# Shaping a minibinder against a Brevundimonas transposase-family protein

Our target is a Brevundimonas protein annotated as "transposase and inactivated derivatives", possibly a single domain of it: MGHTPDPILKPKLAGWMFARSISVASAATALGCSRQTVRNISRPFGDAGRTVPHEALLARIVEWTNGEVTAADFYPPHLNRLLPQEARP

We start from this 92-residue minibinder: SLEEVVDIVEMPLYQALSAEDAQEIIRIIRRRVRRLERQGRLTPYRIILIALRVVARREPGQFRKVAKFIRNNLKDDLDLDWDEIEREALRQ

Here is the predicted structure of the unmutated complex.
């Protein structure tokens, strides 16, 4: 099954930070998490090590970005409604 | 760590380049990084220089923004001559 002829999309948070020249360290301080966590949630979809922020962290991200980044932005758009709620393989 | 440096240089590439260009370039960067690692010559300076040279050639209009992002993320952890790295990356 061919996947990824489509462009790999990245979570909006990484683009939001890049546009504003916000460092990973500053984001970690603002969000109350580790620098590694910021890097992991900013990785492109499909990258090893990518994680989705847990619910409390998502809430802080939404508040910090004034709603410009939302929970849906951490999933590929074509998968947001189709993702099962099963445990990871 | 050197893995953190690689992550930091790759992060702005997906934003500064088209998705297709970024994928190709990150494969090239990772190949060069692996080569330097096998040779015992991998340093943060060289990782940053590889990334900035690619941006300078592929998307020169994005060079400053990418360089600023990398510098802001690493300047407190790495004591590098950031102006020299940027000059060297633009040199051809």

The binder meets the site with helices 1 and 4. They cover a hydrophobic patch formed by target Ala14, Phe18 and Val24, while acidic binder residues pair with target Arg35, Arg39 and Arg43. Target Lys10 and Pro44 contribute from loops.

All structures and outcomes here come from model predictions rather than experiments. Each trial makes substitutions in the incumbent, the best binder so far.

## Trial 1

We begin with alanine 19 to methionine, phenylalanine 69 to tryptophan and asparagine 73 to tyrosine. Predicted affinity decreases, so we keep the starting design. There, Phe69 rests on target Phe18, and Asn73 hydrogen-bonds to the backbone of target Val24. Tyrosine may be too long for that bond, but the variant cannot be placed reliably enough to check.

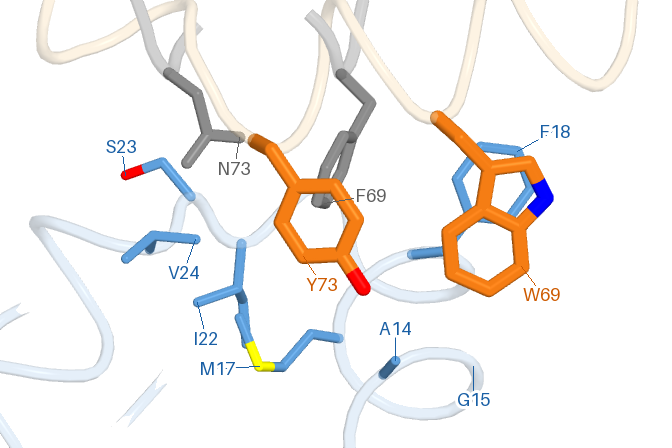
Asparagine 73 to tyrosine and phenylalanine 69 to tryptophan near target Phe18 and Val24, with old side chains gray, new ones orange and target residues blue. Throughout, dashed lines are the polar contacts of just the one model drawn; the text counts only contacts that most of the models share.

## Trial 2

Valine 9 to isoleucine, proline 12 to valine, arginine 46 to glutamine and lysine 65 to glutamine are together predicted to destabilize the complex. The incumbent stays. Its Pro12 and Lys65 both touch target Phe18, so disturbed packing is plausible, though the new arrangement is uncertain.

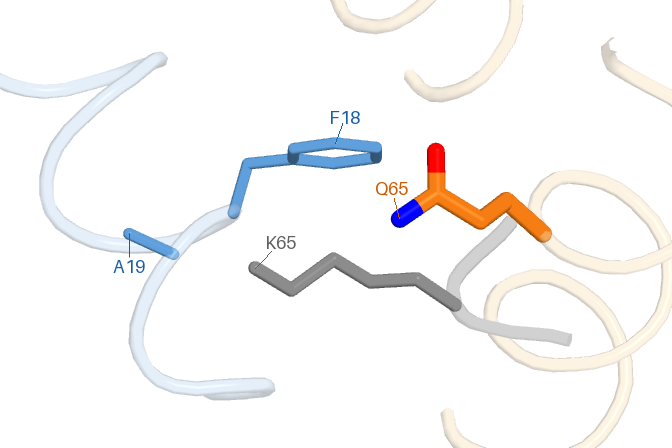
Lysine 65 to glutamine beside target Phe18 and Ala19.

## Trial 3

With proline 12 to alanine and tryptophan 82 to phenylalanine, predicted affinity increases, and both substitutions carry forward. The smaller Ala12 only grazes target Phe18, and position 82 remains outside the interface. Elsewhere, binder Asn72 gains a hydrogen bond to the backbone of target Ser21. Perhaps the binder settles differently, but we cannot credit either substitution alone.

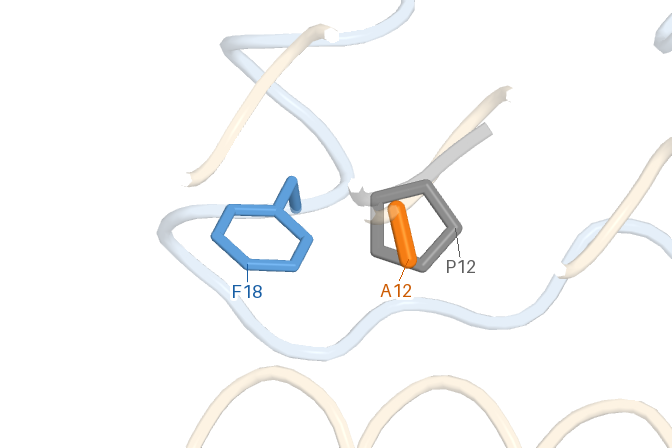
Proline 12 to alanine beside target Phe18.

## Trial 4

Next come tyrosine 14 to arginine, leucine 17 to phenylalanine, lysine 65 to glutamine and asparagine 73 to glutamate. Predicted affinity decreases sharply, and none is kept. All four positions contact the target in the incumbent, and the variant has no dependable pose. One possible cause is that glutamate cannot donate asparagine's hydrogen bond, should that matter at target Val24.

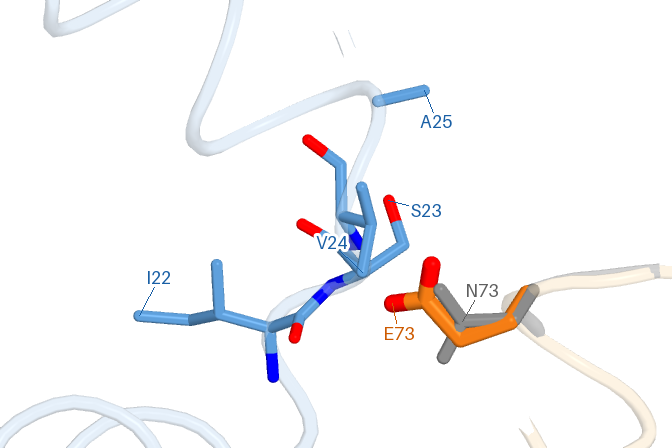
Asparagine 73 to glutamate near target Ser23 and Val24, overlaid on the incumbent's pose.

## Trial 5

Glutamate 24 to arginine with valine 66 to isoleucine is predicted to destabilize the complex greatly, so the incumbent stands. Its Glu24 has no lasting target contact, and its Val66 only brushes target Phe18. The variant's placement is unclear, and these contacts do not explain the loss.

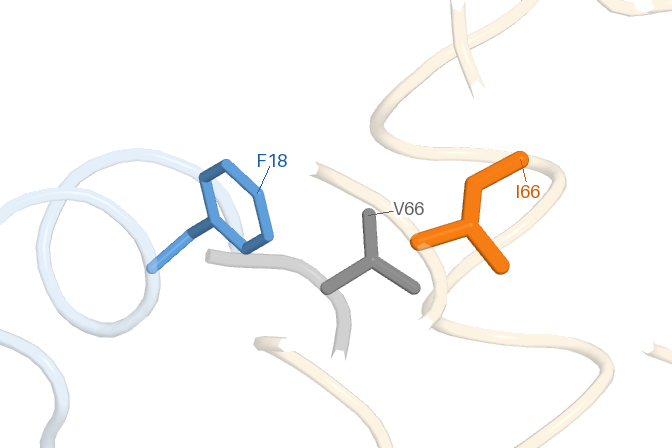
Valine 66 to isoleucine beside target Phe18.

## Trial 6

Now take aspartate 7 to serine, methionine 11 to valine, lysine 65 to arginine and asparagine 72 to aspartate. Predicted affinity decreases steeply, and we discard the set. Binder Asp7 forms salt bridges with target Arg39 and Arg43, while Met11 lies against target Ala14 and Val24. The new contacts are uncertain, but serine's missing charge and valine's shorter reach could both hurt.

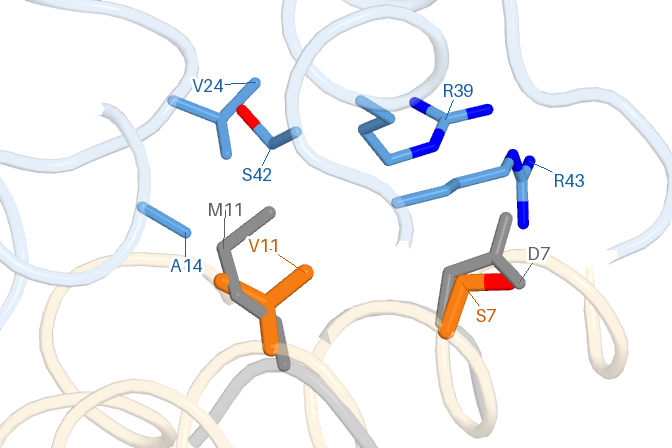
Methionine 11 to valine and aspartate 7 to serine near target Val24, Arg39 and Arg43, overlaid on the incumbent's pose.

## Trial 7

This trial combines glutamate 4 to glutamine, alanine 12 to leucine, alanine 19 to isoleucine and glutamine 23 to methionine. Strong destabilization is predicted, leaving the incumbent in place. Its Glu4 pairs with target Arg35 and Arg39, and its Ala19 and Gln23 touch target Leu9. Lost charge or added bulk may be responsible; without a trustworthy pose, we cannot tell.

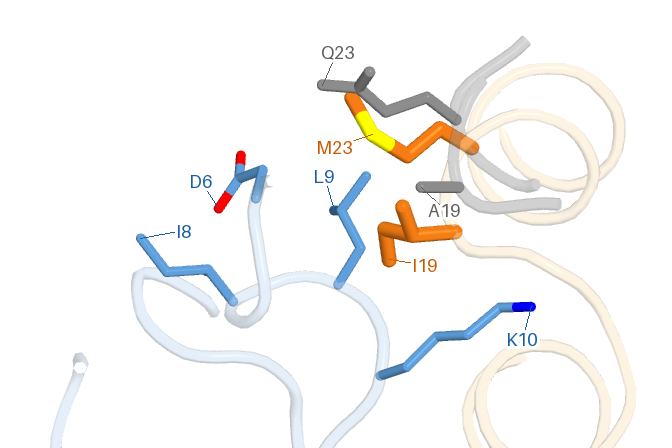
Alanine 19 to isoleucine and glutamine 23 to methionine near target Leu9 and Lys10, overlaid on the incumbent's pose.

## Trial 8

For aspartate 7 to serine, tyrosine 14 to arginine, leucine 36 to alanine and asparagine 72 to aspartate, predicted affinity decreases greatly. Nothing carries forward, and no clear pose emerges. As in trial 6, serine removes the charge facing target Arg39 and Arg43, and aspartate probably cannot preserve the hydrogen bond to target Ser21. Neither effect is isolated.

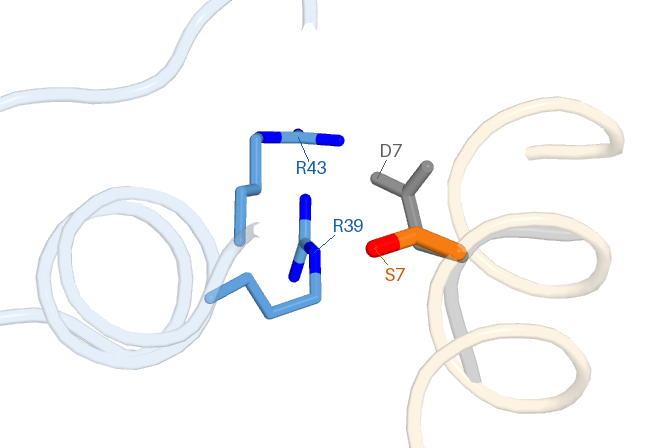
Aspartate 7 to serine near target Arg39 and Arg43, overlaid on the incumbent's pose.

## Trial 9

Tyrosine 14 to methionine and glutamine 15 to tyrosine are predicted to destabilize the complex severely. We retain the incumbent, whose Tyr14 touches target Leu9 and Pro44. Its Gln15 nestles against target Ala14, Gly15 and Phe18, hydrogen-bonding to the glycine's backbone. An aromatic ring may not fit there, although the variant's geometry is unresolved.

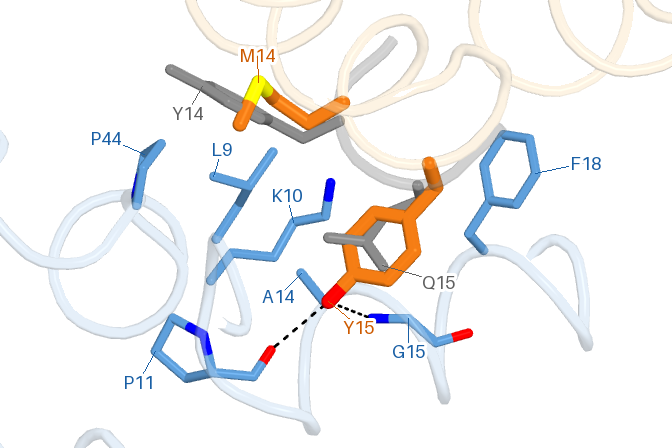
Glutamine 15 to tyrosine and tyrosine 14 to methionine near target Gly15, Phe18 and Pro44.

## Trial 10

Here we have glutamine 15 to valine, phenylalanine 69 to tryptophan and asparagine 72 to tyrosine. Predicted affinity decreases, and the incumbent holds. Trp69 adds contact with target Met17, and Tyr72 with target Ser23. However, Val15 loses the hydrogen bond to target Gly15, binder Ala16 leaves target Phe18, and binder Arg30 approaches the similarly charged target Arg43. These costs may outweigh the extra packing.

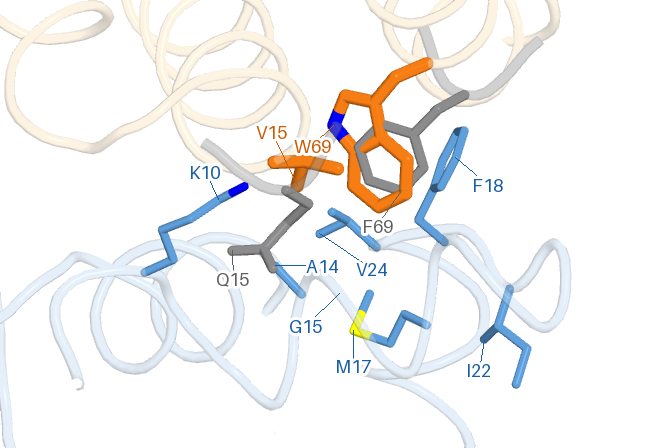
Glutamine 15 to valine and phenylalanine 69 to tryptophan near target Gly15, Met17 and Phe18.

## Trial 11

Glutamate 4 to aspartate, tyrosine 14 to arginine and glutamine 15 to arginine bring a large decrease in predicted affinity and are dropped. The variant cannot be positioned with confidence. A shorter acid may struggle to reach target Arg35 and Arg39, and Arg15 may disrupt the close fit against target Gly15.

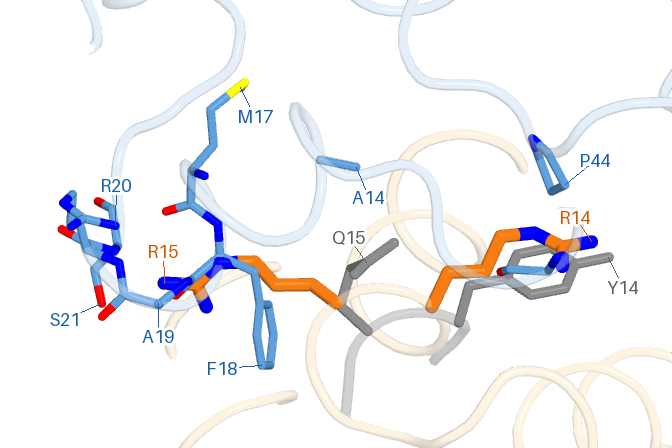
Glutamine 15 to arginine and tyrosine 14 to arginine near target Ala14, Phe18 and Pro44, overlaid on the incumbent's pose.

## Trial 12

Tyrosine 14 to arginine, alanine 19 to aspartate and phenylalanine 69 to tryptophan are predicted to stabilize the complex greatly, giving a new incumbent. Position 14 shifts from target Leu9 to Lys10 while keeping target Pro44, and Trp69 stays on target Phe18. Asp19 retains contact with target Leu9 and adds a salt bridge to target Lys10.

That charge pair is an attractive explanation, since the other two substitutions also appear in losing variants. Those variants carry additional changes, however, so the credit remains shared.

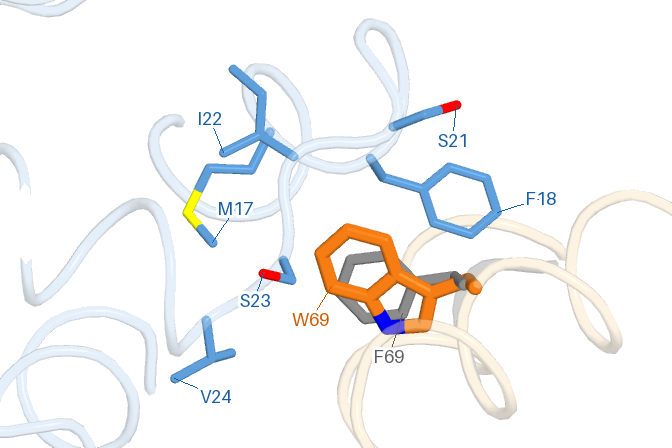
Phenylalanine 69 to tryptophan near target Phe18, Ile22 and Val24.

## Trial 13

Next are glutamate 20 to arginine, arginine 46 to leucine, lysine 65 to proline and valine 66 to isoleucine. Predicted affinity increases, and all four join the incumbent. Positions 20 and 46 still lack steady target contacts, Pro65 replaces lysine against target Phe18, and Ile66 merely skims that ring, as valine does. The contacts leave this gain unexplained.

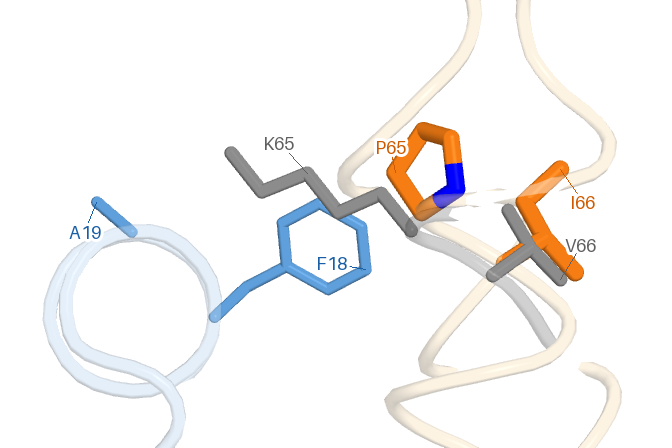
Lysine 65 to proline and valine 66 to isoleucine beside target Phe18 and Ala19.

## Trial 14

With glutamate 4 to tryptophan and aspartate 7 to tyrosine, predicted affinity decreases sharply, so both acids stay. Aromatic side chains cannot reproduce their salt bridges with target Arg35, Arg39 and Arg43, and no reliable pose is found. This suggests that the arginine patch favors complementary charge over bulk.

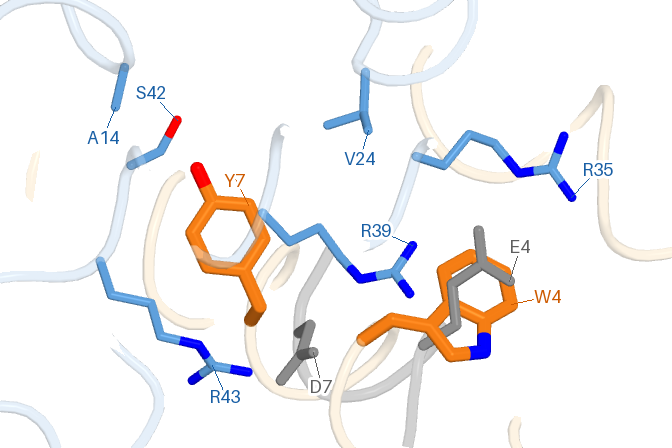
Aspartate 7 to tyrosine and glutamate 4 to tryptophan near target Arg35, Arg39 and Arg43.

## Trial 15

Consider isoleucine 8 to valine, arginine 14 to tyrosine and proline 65 to isoleucine. The set is predicted to destabilize the complex strongly and is rejected. Positions 14 and 65 keep their partners, but the shorter Val8 loses target Val24. In the incumbent, Trp69 also reaches that valine and hydrogen-bonds to the backbone of target Ile22. Both interactions disappear, and its new packing against target Met17 and Ile22 apparently fails to compensate.

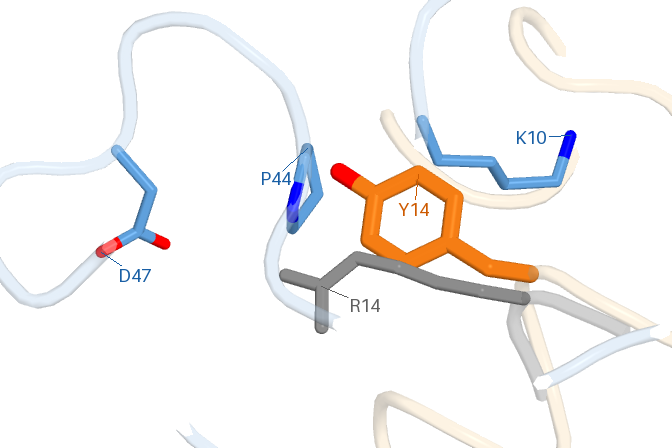
Arginine 14 to tyrosine near target Lys10, Pro44 and Asp47.

## Trial 16

After aspartate 19 to serine, arginine 64 to glutamate and tryptophan 69 to phenylalanine, predicted affinity decreases greatly, and the incumbent remains. Ser19 gains a backbone hydrogen bond with target Asp6 but gives up the salt bridge to target Lys10. Phe69 keeps target Phe18 but, lacking the indole NH, loses the bond to target Ile22. Both it and binder Ile8 lose target Val24. Any of these losses could contribute.

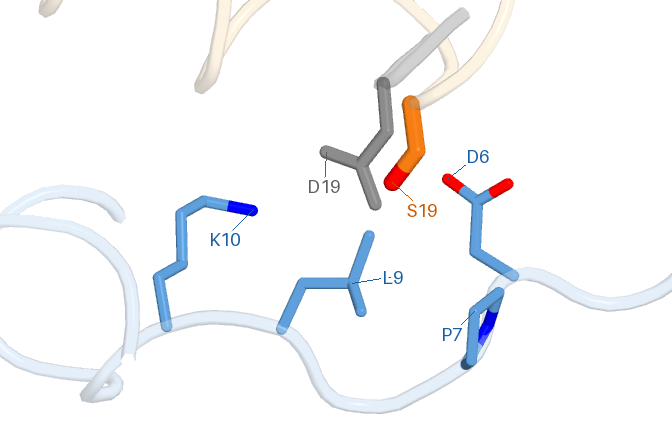
Aspartate 19 to serine near target Asp6, Leu9 and Lys10.

## Trial 17

Arginine 14 to glycine, tryptophan 69 to isoleucine and asparagine 72 to serine are predicted to destabilize the complex severely, and we keep the incumbent. With the pose in doubt, we can only infer why. Glycine removes the side chain lying against target Lys10 and Pro44 and may loosen the helix, while isoleucine lacks tryptophan's broad ring and hydrogen-bond donor.

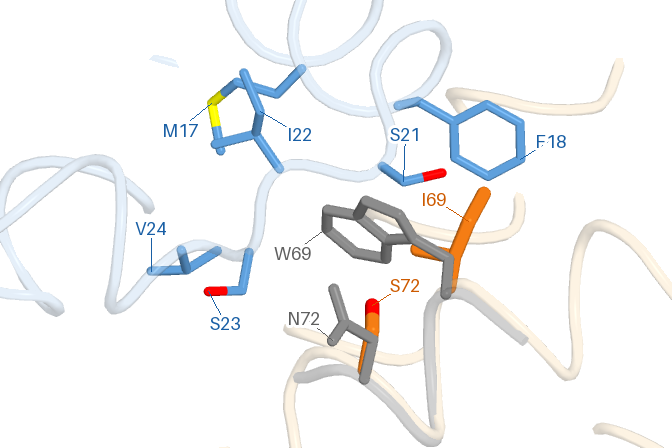
Tryptophan 69 to isoleucine and asparagine 72 to serine near target Phe18, Ser21 and Ile22, overlaid on the incumbent's pose.

## What the predictions favor

The best design comes from trial 13 and includes the substitutions of trials 3 and 12. Its interface is confidently modelled, and its predicted affinity is far above the starting design's.

Its sequence is: SLEEVVDIVEMALRQALSDRDAQEIIRIIRRRVRRLERQGRLTPYLIILIALRVVARREPGQFRPIAKWIRNNLKDDLDLDFDEIEREALRQ

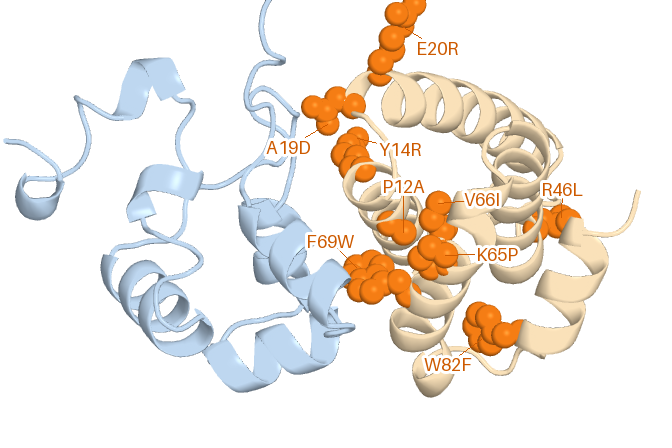
The final complex, with the target pale blue, the binder pale orange and side chains that differ from the start as orange spheres.

First, the predictions favor acidic side chains opposite the target's positive charges: binder Glu4 and Asp7 facing target Arg35, Arg39 and Arg43, and binder Asp19 facing target Lys10.

Second, they favor a well-covered hydrophobic patch. Binder Ile8 and Met11 reach target Val24, compact Ala16 and Pro65 meet target Phe18, and the large ring of Trp69 spans both. The long side chain of binder Arg14 lies along target Lys10 and Pro44.

Third, they favor hydrogen bonds to the target's backbone, from binder Gln15, Trp69 and Asn73 to target Gly15, Ile22 and Val24, respectively.

Every trial changes several residues, so advice on individual positions remains an inference. With that caution, the predictions argue against neutralizing the interface acids, shortening the side chains around target Val24, or trading hydrogen bonds to the target's backbone for bulk.